# Designing a minibinder for a Photobacterium SPOR domain-containing protein

A phenylalanine on one of the target's helices marks this binding site, which spreads across neighboring strands and loops. The target is a SPOR domain-containing protein from Photobacterium, and the binder has 64 residues and three helices.

Target sequence: MVESREPQKASYEFAAAPETGFTVQVLGLSQNNGFAPYVAKLPGQQPVWINQKTYREKPWYTLLYGHFKTVEEAQAAIQQLPGDIQSFGPFVRSLAKIHQSPEPKLTKVN

Starting binder: MSDEEFDRLVDRLLKIYPMTAMSVYDFALILRKKYGFSPETIRKVFRMLHQKIEEEIEKEEQNQ

Computed backbone of the complex, before any changes:
């Protein structure tokens, strides 16, 4: 019996993200079990969430990094990310827009 | 490749990418090997794919 130590299962909890400000969408995956290597590369001083939505009748999961007051701060945070994370095209998202979803499913990772 | 050809490719990738269980690293390798894309172009492709997915989800949620 070997359970790989996946930080997602042991460290995740349901939490609402802040409803104002900005975050960085790092990348998306069609499955919730692949985020651990990407989470491990994120700087440790910001909150991290996984947002679950439905896209084309299947789950779609996006990794959200940080809570920033302004777009400029969020864009600066992208430039601080490791180069391979930056190569996945991270971009700034409004937390107010994320909360406009009728069923936001946000899980705090850290 | 022309801008129009690039946009059509991104639309075709949009039909595949969100359905794959492939890692983003493996998908990036396919983009490099099959299309010869530079790192900058690969970054742009991922940003466009992820943005288009979120835009389509948002439209569906607003229209029911």

All structures here are computed, and every effect on binding is a model's judgment of the interface, not a measurement.

That phenylalanine, Phe88, meets the binder's second and third helices, while the binder's first helix lies by the target's Tyr55 and Trp60. Each round makes swaps in the parent sequence, the best binder so far, and is compared with it.

## Round 1: Gln51Glu

What does a negative charge do here in the third helix?

Prediction: Binding is about unchanged, so the parent sequence stays. Glutamine and glutamate have similar shapes, and both rest against the target's Phe91.

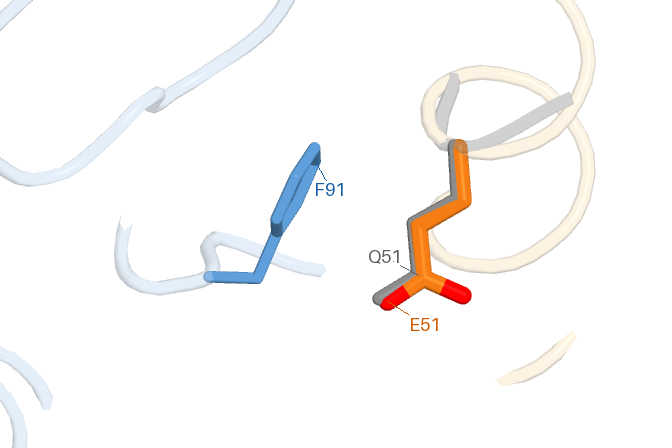
Gln51Glu beside the target's Phe91, with the old side chain gray, the new one orange and target residues blue. Throughout, dashed lines are the polar contacts of just the one model drawn; some don't hold up in repeat predictions, and the text doesn't count them.

## Round 2: Lys15Glu, Tyr25Leu, Ala28Leu, His50Trp

What follows from a charge reversal and three hydrophobic replacements?

Prediction: The variant binds much more weakly and is dropped. It has no reliable modelled pose, so its contacts are unknown. In the parent sequence, binder His50 fits against the target's Leu27 and Phe91. Tryptophan may be too bulky there, but no single swap can be blamed.

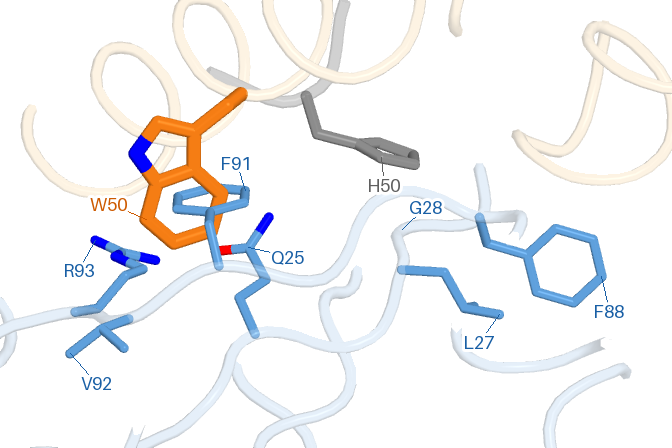
His50Trp, laid onto the earlier pose, near the target's Leu27, Gly28 and Phe91.

## Round 3: Tyr25Trp, Arg43Gly, Ile53Leu, Glu56Met

How does the binder fare with a larger ring, a leucine and two charges removed?

Prediction: It binds far more weakly, and the swaps are discarded. Binder Trp25 keeps tyrosine's aromatic neighbors but lacks its hydrogen bonds to the target's Lys41 and Asp84. Gly43 gives up a hydrogen bond to the backbone of target Gln86, and Met56 loses the salt bridge to target Arg56. Leu53 packs as isoleucine does, so the polar losses may together explain the decline.

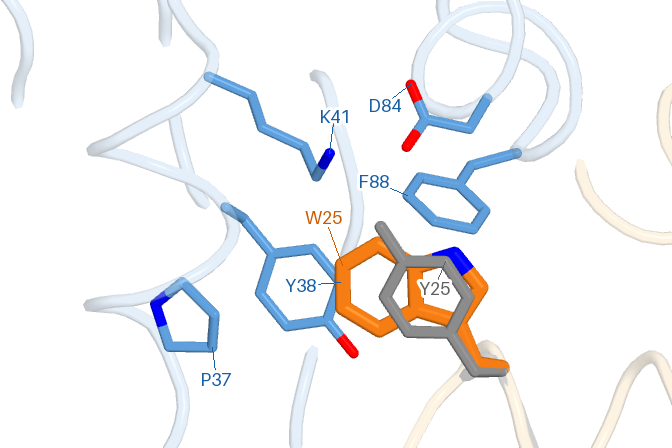
Tyr25Trp among the target's Tyr38, Lys41, Asp84 and Phe88.

## Round 4: Val24Pro

What does proline do early in the second helix?

Prediction: This variant binds more tightly and becomes the parent sequence. Valine lies against the target's Tyr38 and Phe88, and proline keeps both while also reaching Leu29. Proline is often tolerated in a helix's first turn, and its rigid ring plausibly fits this hydrophobic patch better. Farther away, binder Glu61 gains a salt bridge to target Lys53.

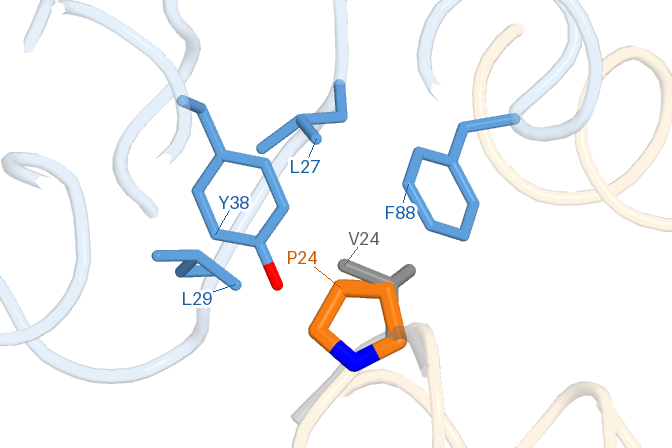
Val24Pro beside the target's Leu29, Tyr38 and Phe88.

## Round 5: Ala28Lys, His50Gly, Gln51Glu, Glu60Gln

What happens when one side chain grows, another vanishes and a negative charge moves?

Prediction: Binding is tighter, and all four swaps enter the parent sequence. Where alanine makes no lasting contact, binder Lys28 hydrogen-bonds to the target's Ser87 and lies along Phe88, suiting its charged tip and hydrocarbon stem. Gly50 surrenders histidine's packing and its hydrogen bond to the backbone of target Gly28, perhaps easing crowding. Glu51 stays on target Phe91, and position 60 remains off the interface. The credit belongs to the group.

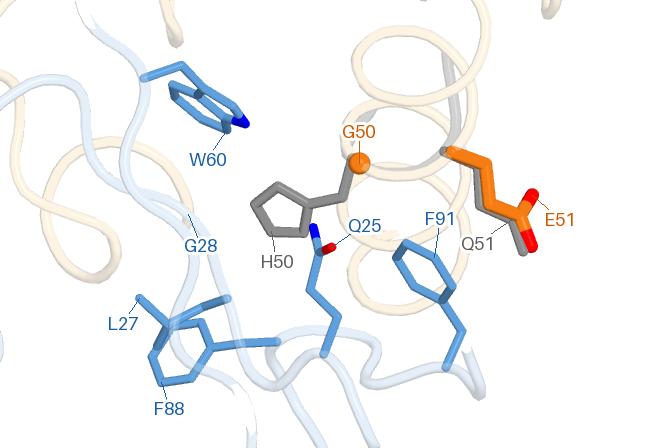
His50Gly and Gln51Glu near the target's Leu27, Gly28 and Phe91.

## Round 6: Pro18Gly, Pro24Val, Lys28Ala, Gly50His

How do three reversions combine with a glycine in the first helix?

Prediction: They give much weaker binding, and none is kept. Binder Gly18 only grazes the target's Tyr55 and Trp60, which proline packs against. Val24 loses target Leu29, and Ala28 loses Ser87 and Phe88. His50 recovers its original contacts, apparently without compensating.

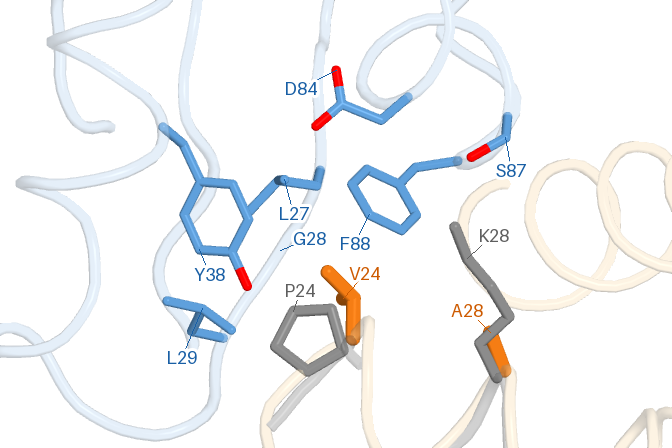
Pro24Val and Lys28Ala near the target's Leu29, Tyr38, Ser87 and Phe88.

## Round 7: Met19Gly, Arg47Asn, Ile53Val, Glu61Lys

What comes of three shorter side chains and a reversed charge?

Prediction: The binder holds on far more weakly, so the parent sequence stands. Gly19 abandons methionine's packing on the target's Tyr55, Arg56 and Lys58. Lys61 cannot keep glutamate's salt bridge to target Lys53, and binder Tyr17 loses its hydrogen bond to the backbone of target Gly28. These losses seem to outweigh Asn47's new hydrogen bond to target Gly89 and Val53's added contact with target Lys53.

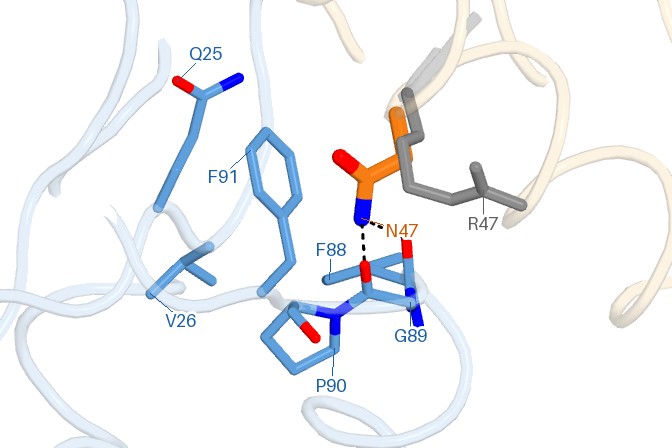
Arg47Asn near the target's Gly89 and Phe91, with the old binder laid onto the new pose.

## Round 8: Asp26Glu

Does a longer acid in the second helix matter?

Prediction: The variant binds about as tightly and is not adopted. Neither side chain steadily touches the target, and the charge is conserved.

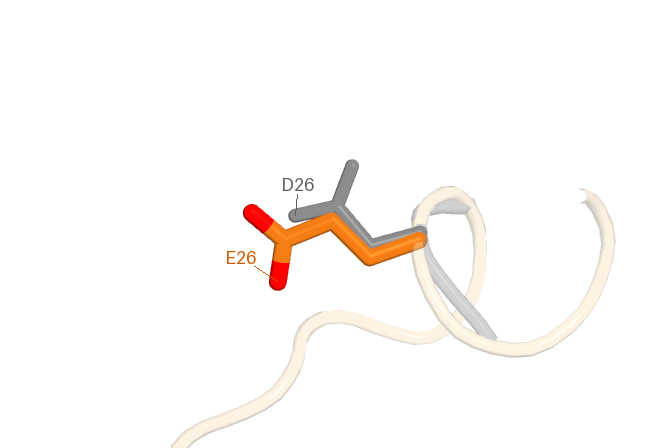
Asp26Glu, with no target residue close enough to draw.

## Round 9: Pro24Val, Gly36Pro, Phe46Leu, Gly50His

What do two reversions, a loop proline and a leucine do together?

Prediction: Binding is much weaker, and the set is rejected. Of proline's three partners, binder Val24 keeps only the target's Phe88, which Leu46 also still touches. His50 meets target Phe91 without regaining its hydrogen bond, and binder Tyr17 loses target Gly28 and Trp60. Pro36 is away from the target but could strain its loop.

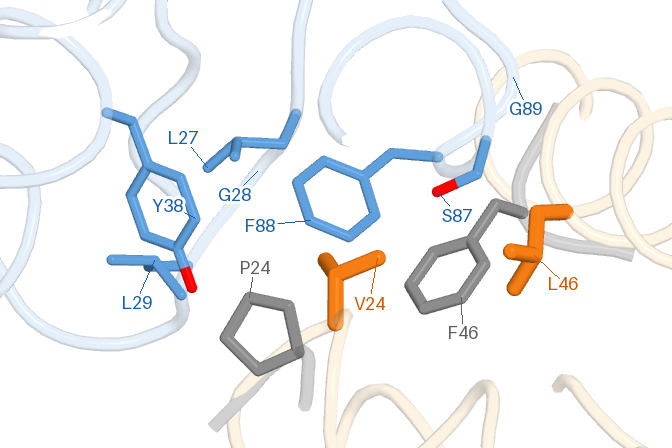
Pro24Val and Phe46Leu near the target's Leu29, Tyr38 and Phe88.

## Round 10: Ile16Glu

What if a hydrophobic residue in the first helix becomes acidic?

Prediction: This binder attaches more weakly and is set aside. Neither residue steadily contacts the target, yet neighboring Tyr17 loses the target's Gly28 and Trp60, and binder Pro18 loses Tyr55. Isoleucine may help hold this stretch in position.

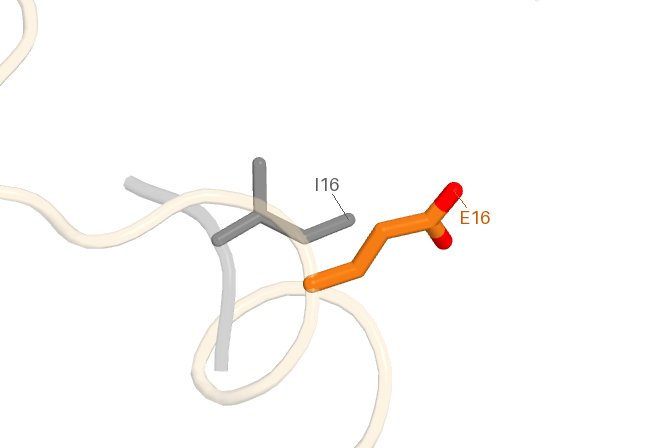
Ile16Glu, with the old binder laid onto the new pose and no target residue near enough to draw.

## Round 11: Tyr25Leu

What happens when leucine replaces a tyrosine in the second helix?

Prediction: Binding hardly changes, and the parent sequence keeps tyrosine. Leucine merely brushes the target's Tyr38 and Phe88 and cannot hydrogen-bond to Lys41 or Asp84. Those contacts appear dispensable in this background, which cautions against blaming position 25 for rounds 2 and 3.

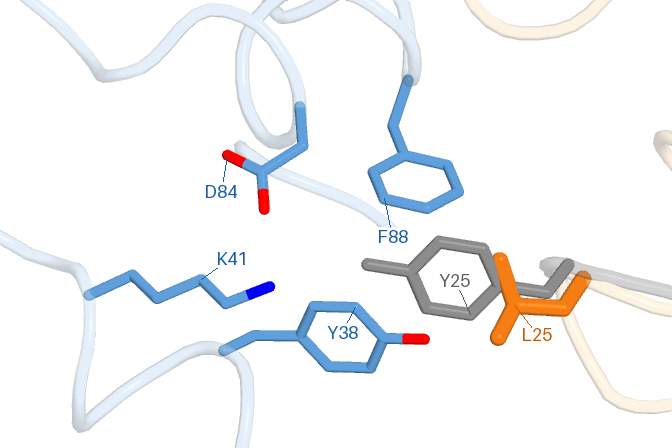
Tyr25Leu beside the target's Tyr38, Lys41, Asp84 and Phe88.

## Round 12: Ala21Tyr, Pro24Val, Tyr25Leu, Lys28Ala

How does that leucine fare alongside two reversions and a loop tyrosine?

Prediction: The combination binds far more weakly and goes no further. Binder Tyr21 touches the target's Gln31, as alanine does. Val24 trades target Leu29 for Leu27, Leu25 packs only on Phe88, and Ala28 leaves the interface. Since Tyr25Leu alone is tolerated, the cost probably comes from the other swaps or from loosening several neighbors at once.

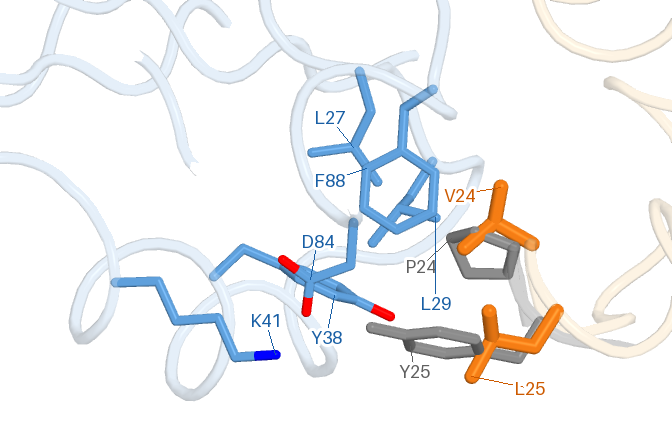
Pro24Val and Tyr25Leu near the target's Leu29, Tyr38 and Phe88.

## Round 13: Leu14Glu, Thr20Val, Arg47Asn, Glu51Leu

What results from redistributing polar and hydrophobic side chains?

Prediction: Much weaker binding results, leaving the parent sequence in place. Binder Glu14 gains hydrogen bonds to the target's Tyr55, and Val20 keeps the backbone bond to Ser30. Asn47 bonds to target Gly89 but leaves Phe91, which Leu51 still touches. Binder Tyr17 again loses its bond to target Gly28, though the contacts do not clearly explain so large a drop.

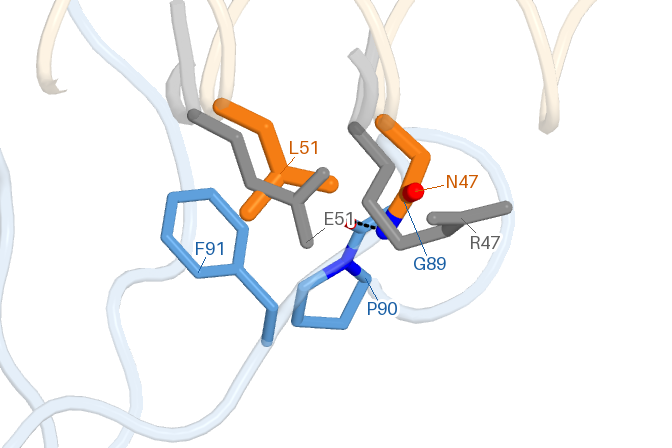
Arg47Asn and Glu51Leu beside the target's Gly89 and Phe91.

## Round 14: Pro18Gly, Pro24Val, Ile42Leu, Phe46Leu

What is the effect of replacing two prolines and adding two leucines?

Prediction: The variant binds much more weakly and is not kept. Binder Gly18 barely reaches the target's Tyr55, and adjacent Met19 loses its packing. Val24 gives up target Leu29 and Tyr38. Leu46 still meets target Phe88, while position 42 contributes little contact either way. Thinner packing at both aromatic patches is a plausible cause.

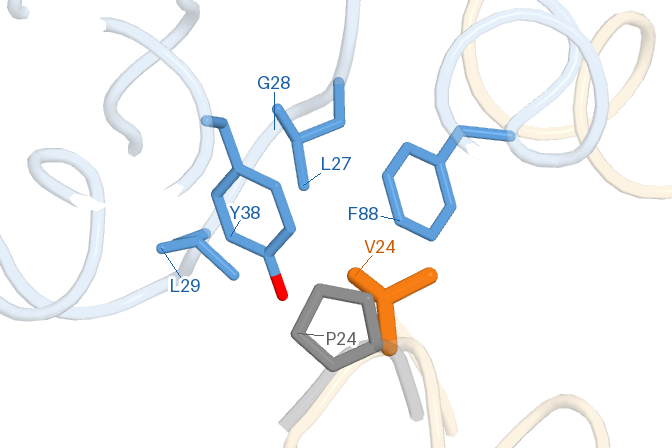
Pro24Val near the target's Leu29, Tyr38 and Phe88.

## Round 15: Met19Gly, Arg47Lys, Glu51Lys, Glu56Asn

How does a more positive binder with a glycine at position 19 compare?

Prediction: It binds more weakly, so the parent sequence remains. Both lysines preserve packing on the target's Phe91. Binder Asn56 still hydrogen-bonds to target Tyr55 but forms no salt bridge with Arg56. As in round 7, Gly19 sheds methionine's packing and binder Tyr17 loses target Gly28, suggesting that this stretch loosens.

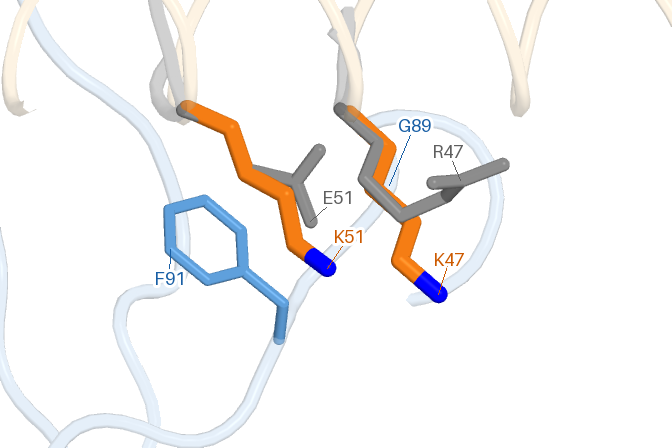
Arg47Lys and Glu51Lys beside the target's Gly89 and Phe91.

## Round 16: Leu14Tyr, Ala21Tyr, Ile53Tyr, Glu54Ile

What do three tyrosines and an isoleucine bring?

Prediction: They bring weaker binding and are left behind. Binder Tyr14 gains a hydrogen bond to the target's Tyr55, Tyr53 keeps isoleucine's partners, and Tyr21 only skims target Gln31. Ile54 cannot form glutamate's salt bridge to target Arg93, although binder Glu58 picks one up. The added bulk may displace binder Tyr17, which loses target Gly28 and Trp60.

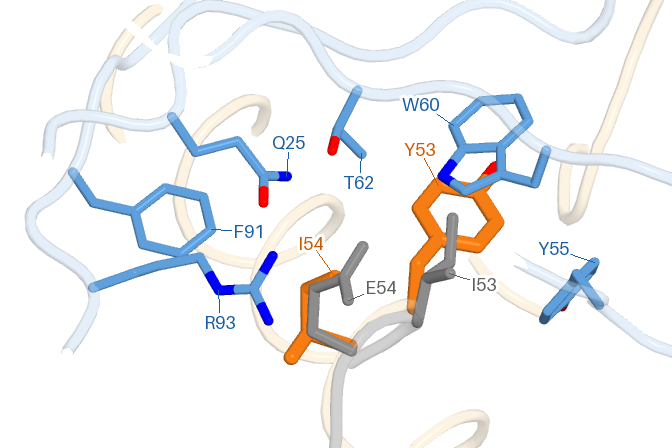
Glu54Ile and Ile53Tyr near the target's Tyr55, Trp60 and Arg93.

## Round 17: Ile57Leu

Does moving a side-chain branch in the third helix matter?

Prediction: Binding stays about level, and isoleucine is retained. Both residues lie against the target's Lys53 and Tyr55. Binder Glu54 loses its hydrogen bond to target Trp60 at no evident cost.

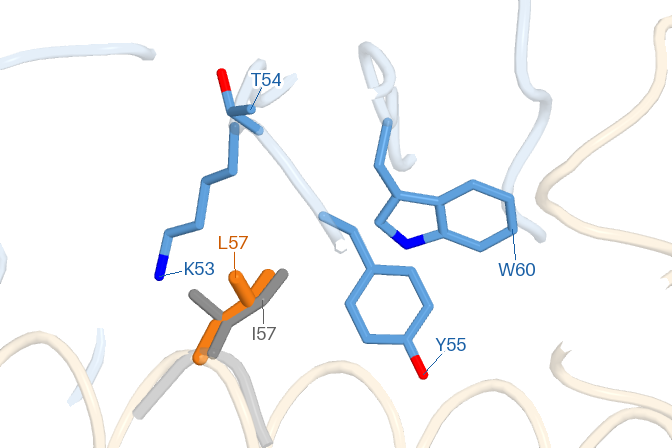
Ile57Leu beside the target's Lys53 and Tyr55.

## What this target wants from a binder

The best design comes from round 5 and carries Val24Pro, Ala28Lys, His50Gly, Gln51Glu and Glu60Gln. Its modelled interface is confident, and it is predicted to bind far more tightly than the starting binder.

Final binder: MSDEEFDRLVDRLLKIYPMTAMSPYDFKLILRKKYGFSPETIRKVFRMLGEKIEEEIEKQEQNQ

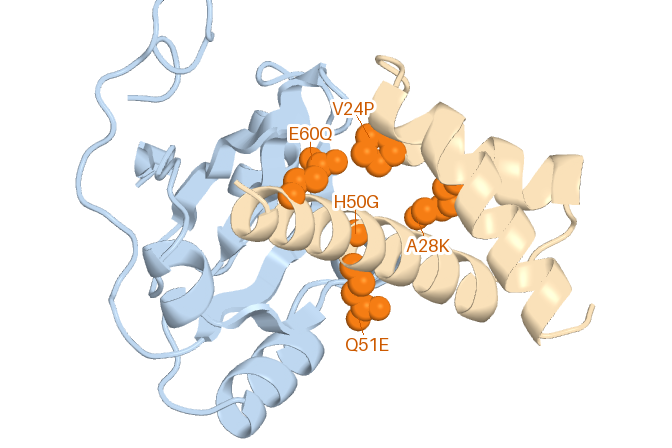
The final complex, with the target pale blue, the binder pale orange and side chains that differ from the start as orange spheres.

The predictions favor covering two aromatic patches. At the target's Tyr38 and Phe88, proline at binder position 24 is the only individually demonstrated gain. Lys28 and Gly50 are favored as part of a group, and Phe46 adds hydrophobic packing. At the target's Tyr55 and Trp60, the predictions favor Tyr17, Pro18 and Met19, backed by Ile16, with aliphatic side chains at 53 and 57.

Around these patches, the favored design pairs binder Glu54, Glu56 and Glu61 with target Arg93, Arg56 and Lys53, and lays binder Arg47 along target Phe91, though none is tested alone. Conservative swaps at 26, 51 and 57 are tolerated, as is leucine at 25.

The predictions argue against an acid at 16, a return to valine at 24, and combinations with glycine at 18 or 19 or asparagine at 47. They also argue against disturbing binder Tyr17: every variant modelled without its hydrogen bond to the backbone of target Gly28 is predicted to bind more weakly.